# A nanobody interface with a toxin from Candidatus Fukatsuia symbiotica

The target was a toxin from Candidatus Fukatsuia symbiotica.

Target sequence: MIKSFRDKNLKLFYMESKRDRAIPATIERQLAKKLDMLAAAHNEQDLFIPTSNYYKRLSGQFDGLSSMRVNIQWRLMFQWKDGYAENIYLDPHQDT

Starting nanobody, numbered sequentially along the chain: EVQLVESGGGLVQAGGSLRLSCVASGITISKRAMAWYRQPPGNERDWVATITGWGTRYADSVKGRFTVSRDNAKNTLYLQMNSLEPEDTATYYCWDFASEIWGQGTLVTVSS

In silico complex, binder last:
């Protein structure tokens, strides 16, 4: 389930369907789909399906964060705690 | 003050249909992320369906049988439930993500 967003523009995008220039129009439907999966999840194992999520718990400097792929250039970053995604943000990255 | 009021629950035989309503006040539901959840007797609250300005999504257990929609003029969220099964017996709750408000719930009982 979703508890909080780190970024106000991502919160408004999902909660109120408001566009923002920091959120590429080309990813909007996939981003909304991935956020729906976070909203629907009860436990962490739900996030591993489908495998295209590439869900993982991070380590090192990102210890305590989880990631979920949106596409080749974008991922969601969040803390997963007690059935909730917290401090969700959209992170630009390149798949290797 | 934000309020969500569910209605339309009741007793129905397996294979039957019900339409649940959630009337909102204190918010305009147009384009808002809203959801239906259900709590079976003695169990945790389970996600059923979500509606946003970007589309709709359903739990696998209800996909093809349930439809979430809204009437913006009436400020009302709907859940159309078809082909009901005894496993659908629960209290159904309306949820608004932005205000973090639950409704009071409406009981649906599906008999075999």
């Amino acid at each position: 389930m979703i508890k909080s967003f780190r970024d106000k523009n991502l919160k408004l995008f999902y909660m109120e369907s408001k566009r923002d220039r920091a959120i590429p129009a080309t990813i909007e439907r996939q981003l909304a789909k991935k956020l729906d999966m976070l909203a629907a999840a009860h436990n962490e194992q739900d996030l591993f399906i489908p495998t295209s999520n590439y869900y993982k718990r991070l380590s090192g400097q990102f210890d305590g964060l989880s990631s979920m792929r949106v596409n080749i250039q974008w991922r969601l970053m969040f803390q997963w705690k007690d059935g909730y995604a917290e401090n969700i943000y959209l992170d630009p990255h390149q798949d290797t | 003050e934000v309020q969500l009021v569910e209605s339309g629950g009741g007793l129905v035989q397996a294979g039957g249909s019900l339409r649940l309503s959630c009337v909102a006040s204190g918010i305009t539901i147009s384009k808002r992320a809203m959801a239906w959840y259900r709590q079976p007797p003695g169990n945790e609250r389970d996600w059923v369906a979500t509606i946003t300005g970007w589309g709709t999504r359903y739990a696998d257990s209800v996909k093809g049988r349930f439809t979430v929609s809204r009437d913006n003029a009436k400020n009302t969220l709907y859940l159309q439930m078809n082909s009901l099964e005894p496993e659908d017996t629960a209290t159904y709750y309306c949820w608004d993500f932005a205000s973090e408000i639950w409704g009071q719930g409406t009981l649906v009982t599906v008999s075999s």

All structures and binding outcomes described here came from a structure prediction model, and none was measured.

## The CDR loops and their target partners

The first candidate, A33P+G53A+R57Y, was expected to be a much weaker binder than the starting design, which remained the reference (the best design so far). Originally, Ala33 in CDR1 lay against target Tyr14 and Met15 and shared a main-chain hydrogen bond with the latter. In CDR2, the Gly53 backbone bonded to target Ser17, while Arg57 rested on target Asp36 and Met37. The candidate could not be placed reliably. Proline restricts the backbone and lacks an amide hydrogen, so it may have disturbed CDR1, but its effect was not isolated.

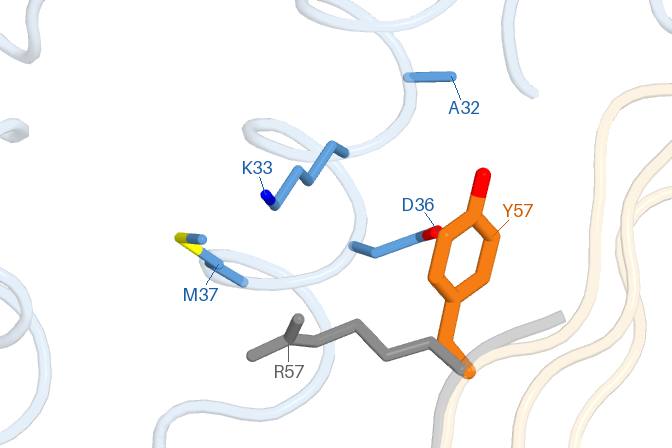
R57Y, laid onto the reference pose, with the old side chain in gray, the new one in orange and target Ala32, Lys33, Asp36 and Met37 in blue. Each close-up shows one of several predicted models, with close polar atoms joined by dashes; the text goes by what most predictions agree on, which may be fewer bonds.

The CDR3 mutation E100K was expected to enhance affinity greatly, and this candidate became the reference. Glu100 had only grazed target Lys3, whereas Lys100 formed a hydrogen bond to that residue's backbone. Charge pairing between the two side chains would have favored glutamate. The likelier explanation was that lysine could donate a hydrogen bond to a backbone carbonyl, which a carboxylate cannot do.

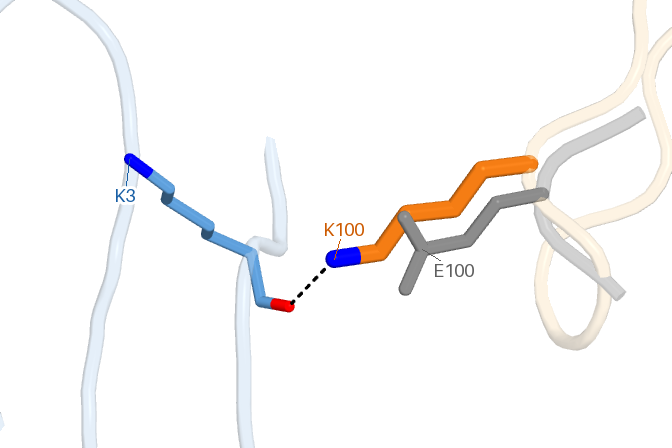
E100K beside target Lys3.

With R32L in CDR1, the modelled interface deteriorated sharply, and the mutation was dropped. Arg32 had made only marginal contact with target Met15, while Leu32 settled against target Glu16. Elsewhere, binder Asp46 gained a hydrogen bond to target His42, and binder Thr50 came to rest on target Asp36. These added contacts did not explain the loss, although a hydrocarbon may have been a poorer neighbor than arginine for the acidic glutamate.

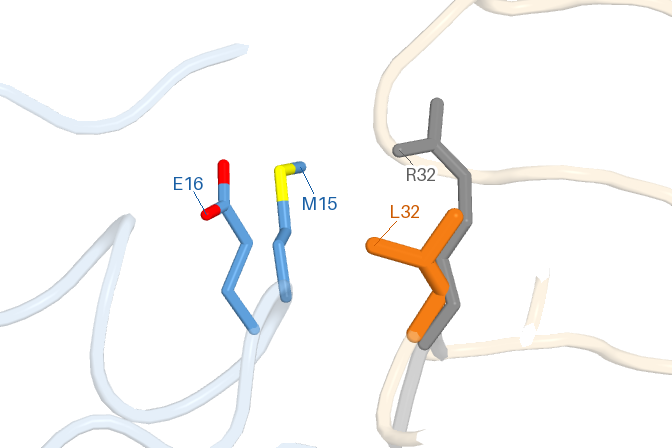
R32L with target Met15 and Glu16.

The candidate K31R+F97N+A98L was expected to be a much stronger binder and became the reference, with E100K retained. In CDR1, Arg31 kept the bond that the Lys31 backbone had made to target Ser17, and it also lay against that serine and bonded to its backbone, as suits a guanidinium group rich in donors. In CDR3, Asn97 preserved the contact of Phe97 with target Met15 but gave up target Ala39. Leu98 reached target Glu16 as well as Met15, which alanine had already touched, and binder Lys100 now nestled against target Lys3. This comparison alone could not apportion the gain.

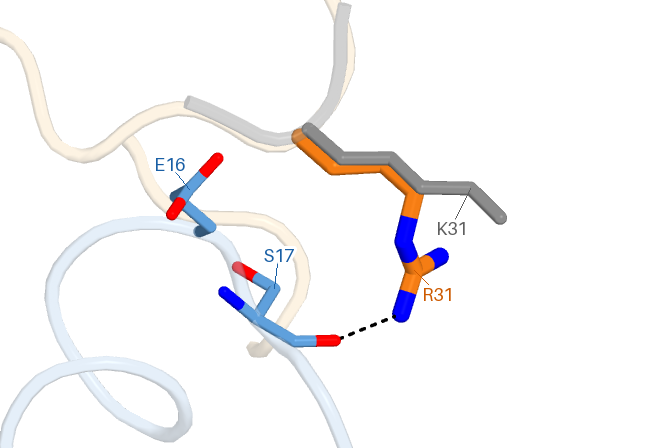
K31R with target Glu16 and Ser17.

## The target's N-terminus and helical face

K100L was expected to reduce affinity and was not kept. Leucine in this CDR3 position still lay against target Lys3, but it had no polar group with which to maintain the hydrogen bond to the target backbone. The result suggested that the amino group of binder Lys100 contributed something that a hydrocarbon chain alone could not.

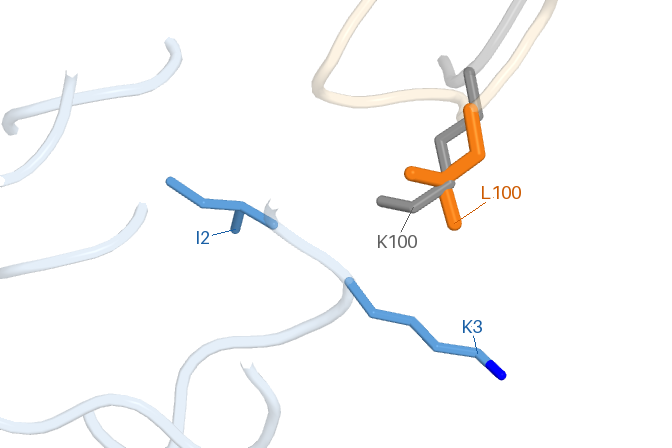
K100L next to target Ile2 and Lys3.

Under R31K+R57Y+K100E, the modelled interface deteriorated severely, and the reference stood. The reversions removed the side chains that had bonded to the backbones of target Ser17 and Lys3, while tyrosine replaced the positively charged CDR2 residue beside target Asp36. No dependable arrangement of the complex emerged. Undoing E100K probably contributed, given its earlier effect, but the cost of the tyrosine remained unknown.

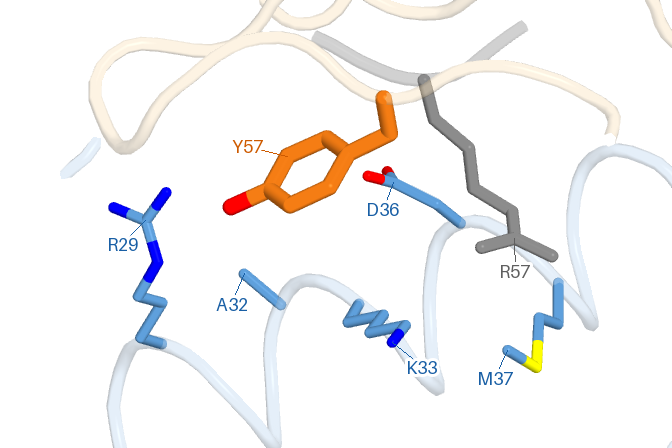
R57Y among target Arg29, Ala32, Lys33, Asp36 and Met37.

The CDR2 candidate T50K was expected to be a far weaker binder and was discarded. Thr50 had only brushed target Tyr14 and Asp36, yet with lysine there the nanobody's position became uncertain. A salt bridge to the aspartate might have seemed plausible, but the site may have lacked room for a long, charged side chain.

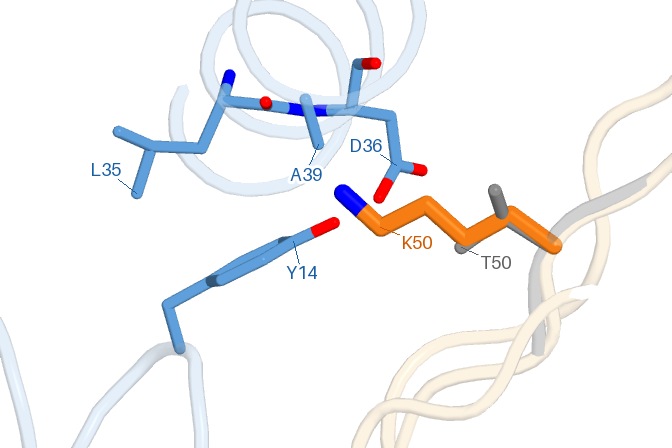
T50K, superimposed on the reference pose, with target Tyr14, Leu35, Asp36 and Ala39.

G53Q, further along CDR2, was expected to reduce affinity greatly, so glycine stayed. The Gly53 backbone had formed a hydrogen bond with target Ser17, and the glutamine candidate had no trustworthy binding geometry. Glycine allows close approach and backbone angles unfavorable to other residues, and either property could have mattered here.

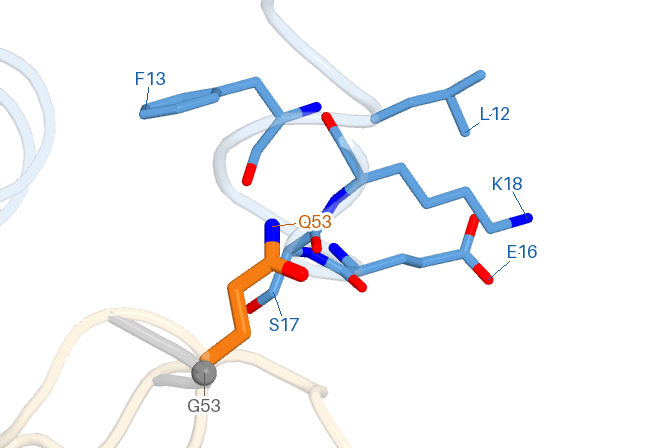
G53Q, overlaid on the reference pose, with target Leu12, Phe13, Glu16, Ser17 and Lys18.

With T50H+L98V+K100W, the modelled interface deteriorated, and the mutations were set aside. In CDR2, His50 leaned on target Ala39 and Ala40, and Trp54 gained contact with target Arg19. In CDR3, the shorter Val98 kept target Met15 but lost Glu16. Trp100 lay against target Lys3 and Tyr84 and bonded to the target backbone at Ile2 instead of Lys3. The new aromatic contacts apparently did not make up for what was displaced, though no single mutation could be blamed.

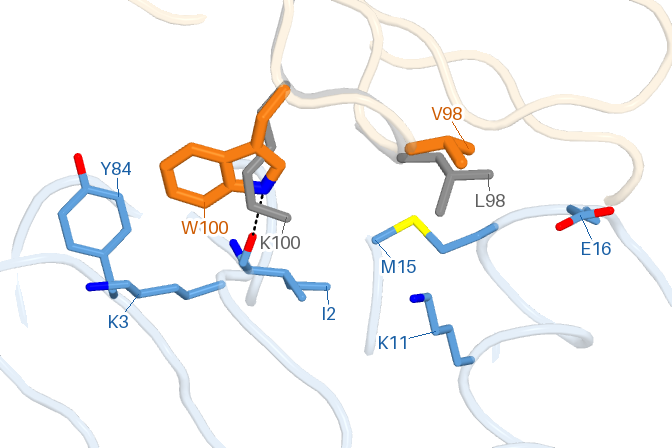
K100W and L98V with target Ile2, Lys3, Lys11, Met15, Glu16 and Tyr84.

## The loops around target Phe13 to Ser17

R31Y+W54R+R57N was expected to give a much weaker binder and was not carried forward. In the reference, Trp54 of CDR2 spanned target Phe13, Ser17, Glu28 and Ala32 and bonded to the Phe13 backbone. A flexible arginine would be unlikely to reproduce the fit of that broad ring. However, the candidate also lost the arginines facing target Ser17 and Asp36, and its placement was too doubtful to separate these effects.

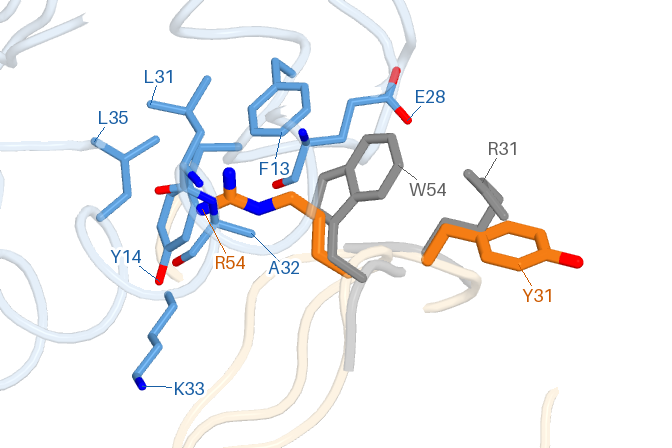
W54R and R31Y, laid onto the reference pose, with target Phe13, Tyr14, Glu28, Leu31, Ala32, Lys33 and Leu35.

G53A on its own was expected to reduce affinity drastically, leaving the reference in place. Adding just a methyl group where the CDR2 backbone met target Ser17 left the complex without a well-defined arrangement. Together with G53Q, this pointed to a need for glycine itself. It also showed that G53A could have sufficed for the first candidate's loss, without clearing the accompanying mutations.

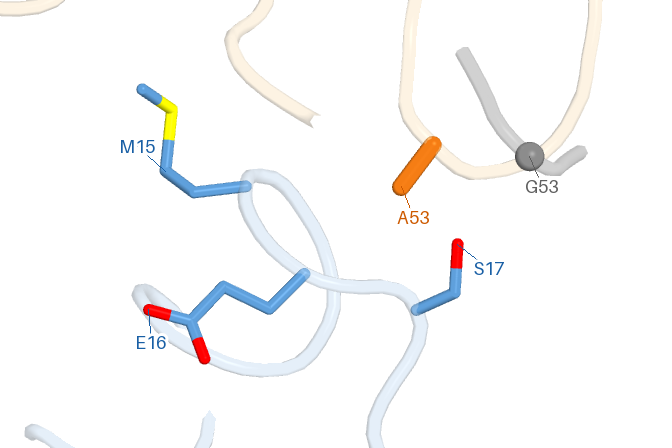
G53A beside target Met15, Glu16 and Ser17.

For R31V+A33S+G53T, the modelled interface deteriorated markedly, and nothing was retained. The new contacts could not be read with confidence. Valine lacked the donors with which binder Arg31 had engaged target Ser17, and serine put a hydroxyl where binder Ala33 had met target Tyr14 and Met15. A branched threonine in place of Gly53 was a plausible cause by itself, so little could be concluded about the CDR1 mutations.

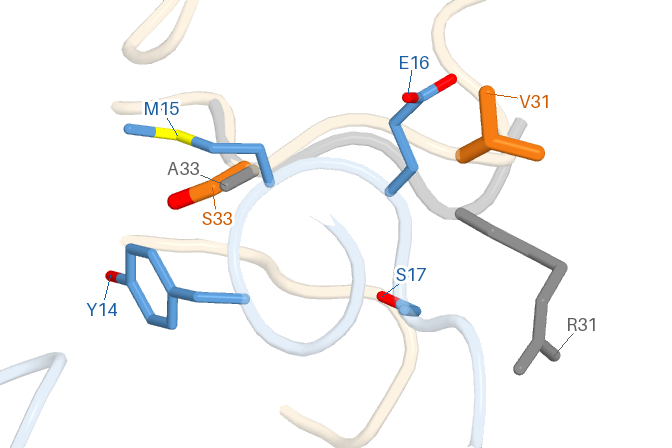
R31V and A33S, placed on the reference pose, with target Tyr14, Met15, Glu16 and Ser17.

The combination R31Y+W54V+L98W was expected to be a far weaker binder and was rejected. Valine at binder position 54 could neither span the surface from target Phe13 to Ala32 nor offer a side-chain hydrogen bond. Tyrosine displaced the arginine at target Ser17, and tryptophan added bulk where binder Leu98 had met target Met15 and Glu16. No reliable complex was obtained. Loss of Trp54 was a reasonable suspect, but both of its replacements had come with R31Y.

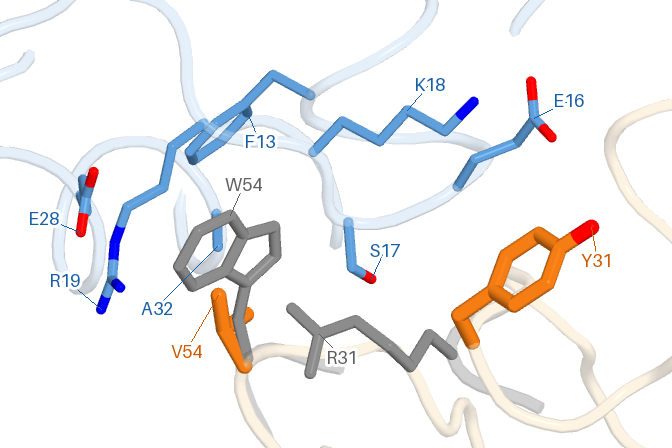
W54V and R31Y, overlaid on the reference pose, with target Phe13, Glu16, Ser17, Lys18, Arg19, Glu28 and Ala32.

R31G+T52E+N97L was expected to reduce affinity substantially, and the reference was unchanged. Glycine removed the CDR1 side chain at target Ser17, and leucine replaced the polar CDR3 residue on target Met15. In CDR2, Thr52 had rested on target Tyr14, and a glutamate there may have been repelled by nearby target Asp36. With the binding mode unresolved, this remained conjecture.

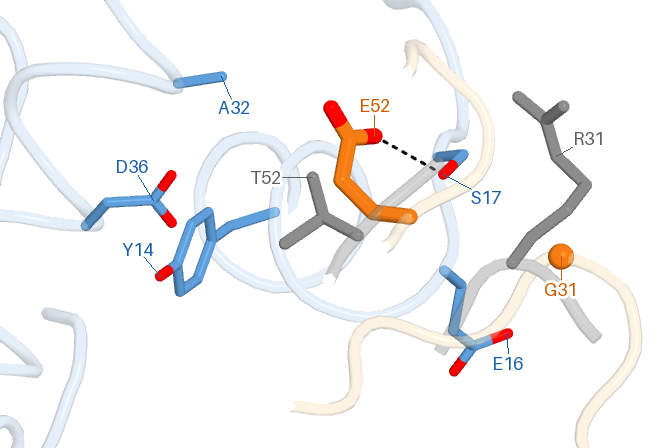
T52E and R31G with target Tyr14, Glu16, Ser17, Ala32 and Asp36.

When R31K+R32I+L98F was introduced, the modelled interface deteriorated greatly, and the candidate was dropped. Lysine kept the charge of binder Arg31 but not its guanidinium group, while phenylalanine put a rigid ring at the position facing target Met15 and Glu16. The nanobody had no convincing placement. Isoleucine at position 32 echoed R32L, suggesting that binder Arg32 mattered beyond its faint contact with target Met15, perhaps by supporting the loop.

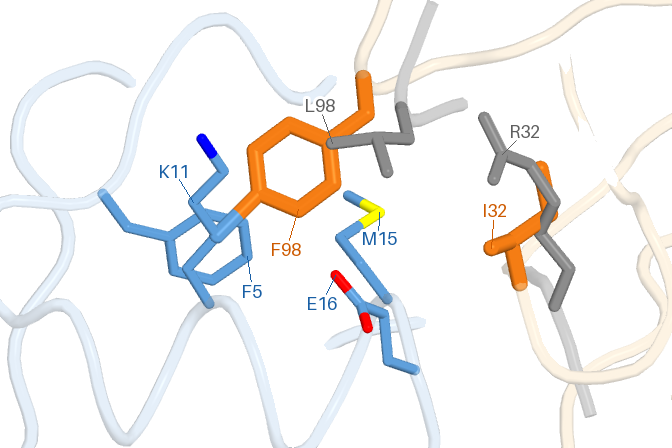
L98F and R32I with target Phe5, Lys11, Met15 and Glu16.

## CDR2 at target Asp36 and CDR3 at target Met15

R57P left the modelled interface about as favorable as before, and the reference kept its arginine. Pro57 maintained contact with target Asp36 but lost Met37, while binder Trp54 picked up target Arg19. Tolerance of so different a residue implied that neither a positive charge nor a long side chain was essential at this CDR2 position.

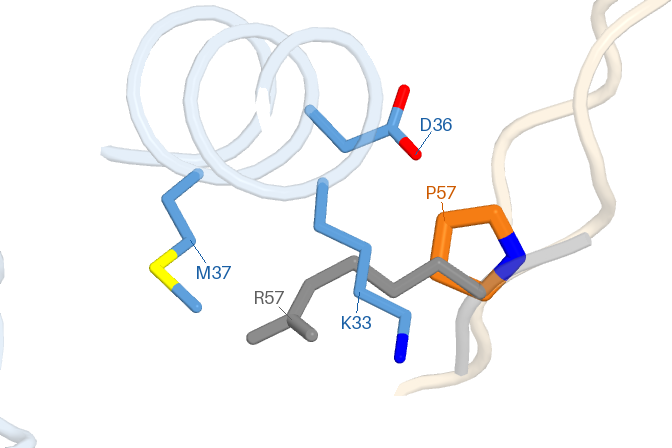
R57P near target Lys33, Asp36 and Met37.

The reversion L98A was expected to leave affinity essentially unchanged, and Leu98 stayed in the reference. Alanine still touched target Met15 but no longer reached Glu16, so that extra contact appeared dispensable. The earlier gain from K31R+F97N+A98L therefore probably came from K31R, F97N or both.

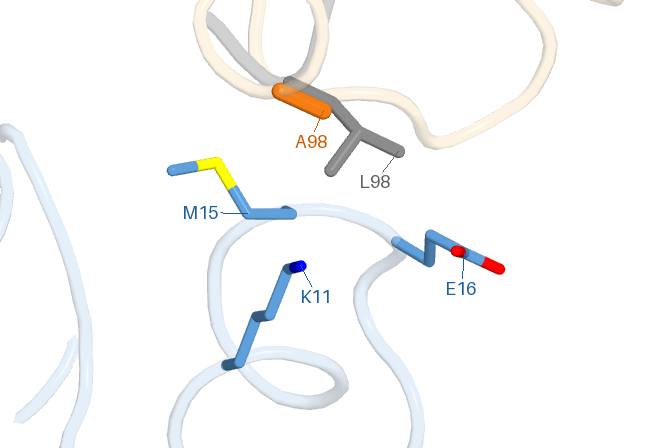
L98A with target Lys11, Met15 and Glu16.

The candidate G53P+R57K+L98R was expected to be a much weaker binder and was not adopted. Its contacts could not be assigned reliably. Lysine conserved the charge beside target Asp36, and arginine brought a new charge to the position facing target Met15 and Glu16. Proline was the likeliest cause, since it constrained the backbone that had bonded to target Ser17, at a position where even alanine had been poorly tolerated.

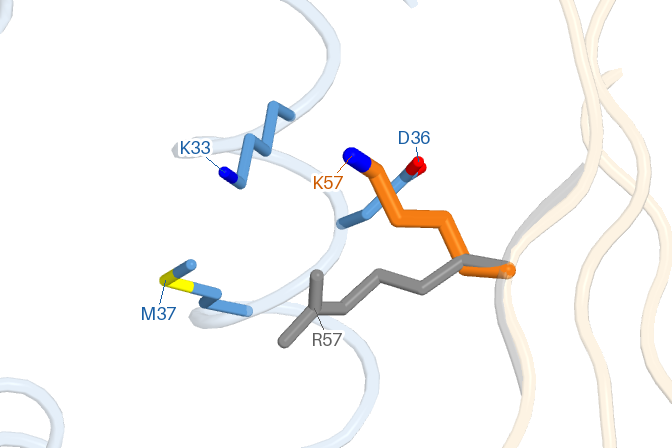
R57K, superimposed on the reference pose, with target Lys33, Asp36 and Met37.

N97W in CDR3 was expected to reduce affinity, so asparagine was retained. Trp97 kept the contact with target Met15 and extended to target Met1 and Ala39. At the same time, binder Tyr37 lost its hydrogen bond to the target Ala39 backbone, binder Trp95 lost contact with target Met1, and binder Lys100 no longer lay against target Lys3. The large ring seemed to gain its contacts at its neighbors' expense.

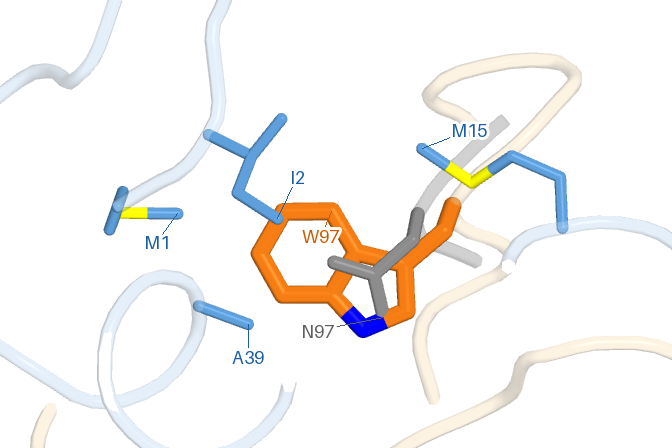
N97W among target Met1, Ile2, Met15 and Ala39.

## The interface as a whole

The best design overall carried K31R+F97N+A98L+E100K. It was expected to be a much stronger binder than the starting nanobody, and its interface was predicted with confidence.

Final sequence: EVQLVESGGGLVQAGGSLRLSCVASGITISRRAMAWYRQPPGNERDWVATITGWGTRYADSVKGRFTVSRDNAKNTLYLQMNSLEPEDTATYYCWDNLSKIWGQGTLVTVSS

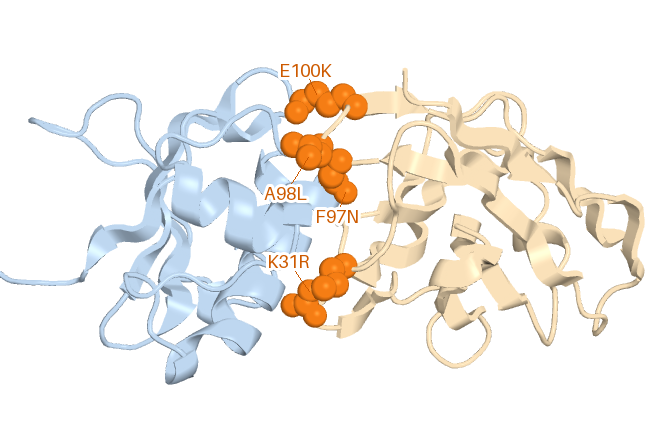
The whole final complex, with the target in pale blue, the binder in pale orange and the side chains that differ from the start as orange spheres.

The predictions favored a binder that offered hydrogen bonds to the target's backbone while covering target Tyr14 and Met15 with compact residues such as Ala33 and Thr52. Lysine at binder position 100, bonded to target Lys3, had the clearest support. Arginine at 31, against target Ser17, and the small, polar asparagine at 97 were favored together. In CDR2, the predictions called for glycine at 53 and, less conclusively, the broad ring of Trp54. Binder Tyr37, Glu44 and Trp47 met target Ala39, His42 and Ala40, respectively, and binder Trp95 and Trp102 covered target Met1, although none of these was varied.

Binder positions 57 and 98 allowed some latitude, accepting proline and alanine, respectively. The predictions disfavored adding a side chain at 53, or placing leucine at 32 or 100, lysine at 50 or tryptophan at 97. Overall, they favored preserving the close fit of the loops and their bonds to the target backbone over adding bulk to gain contact.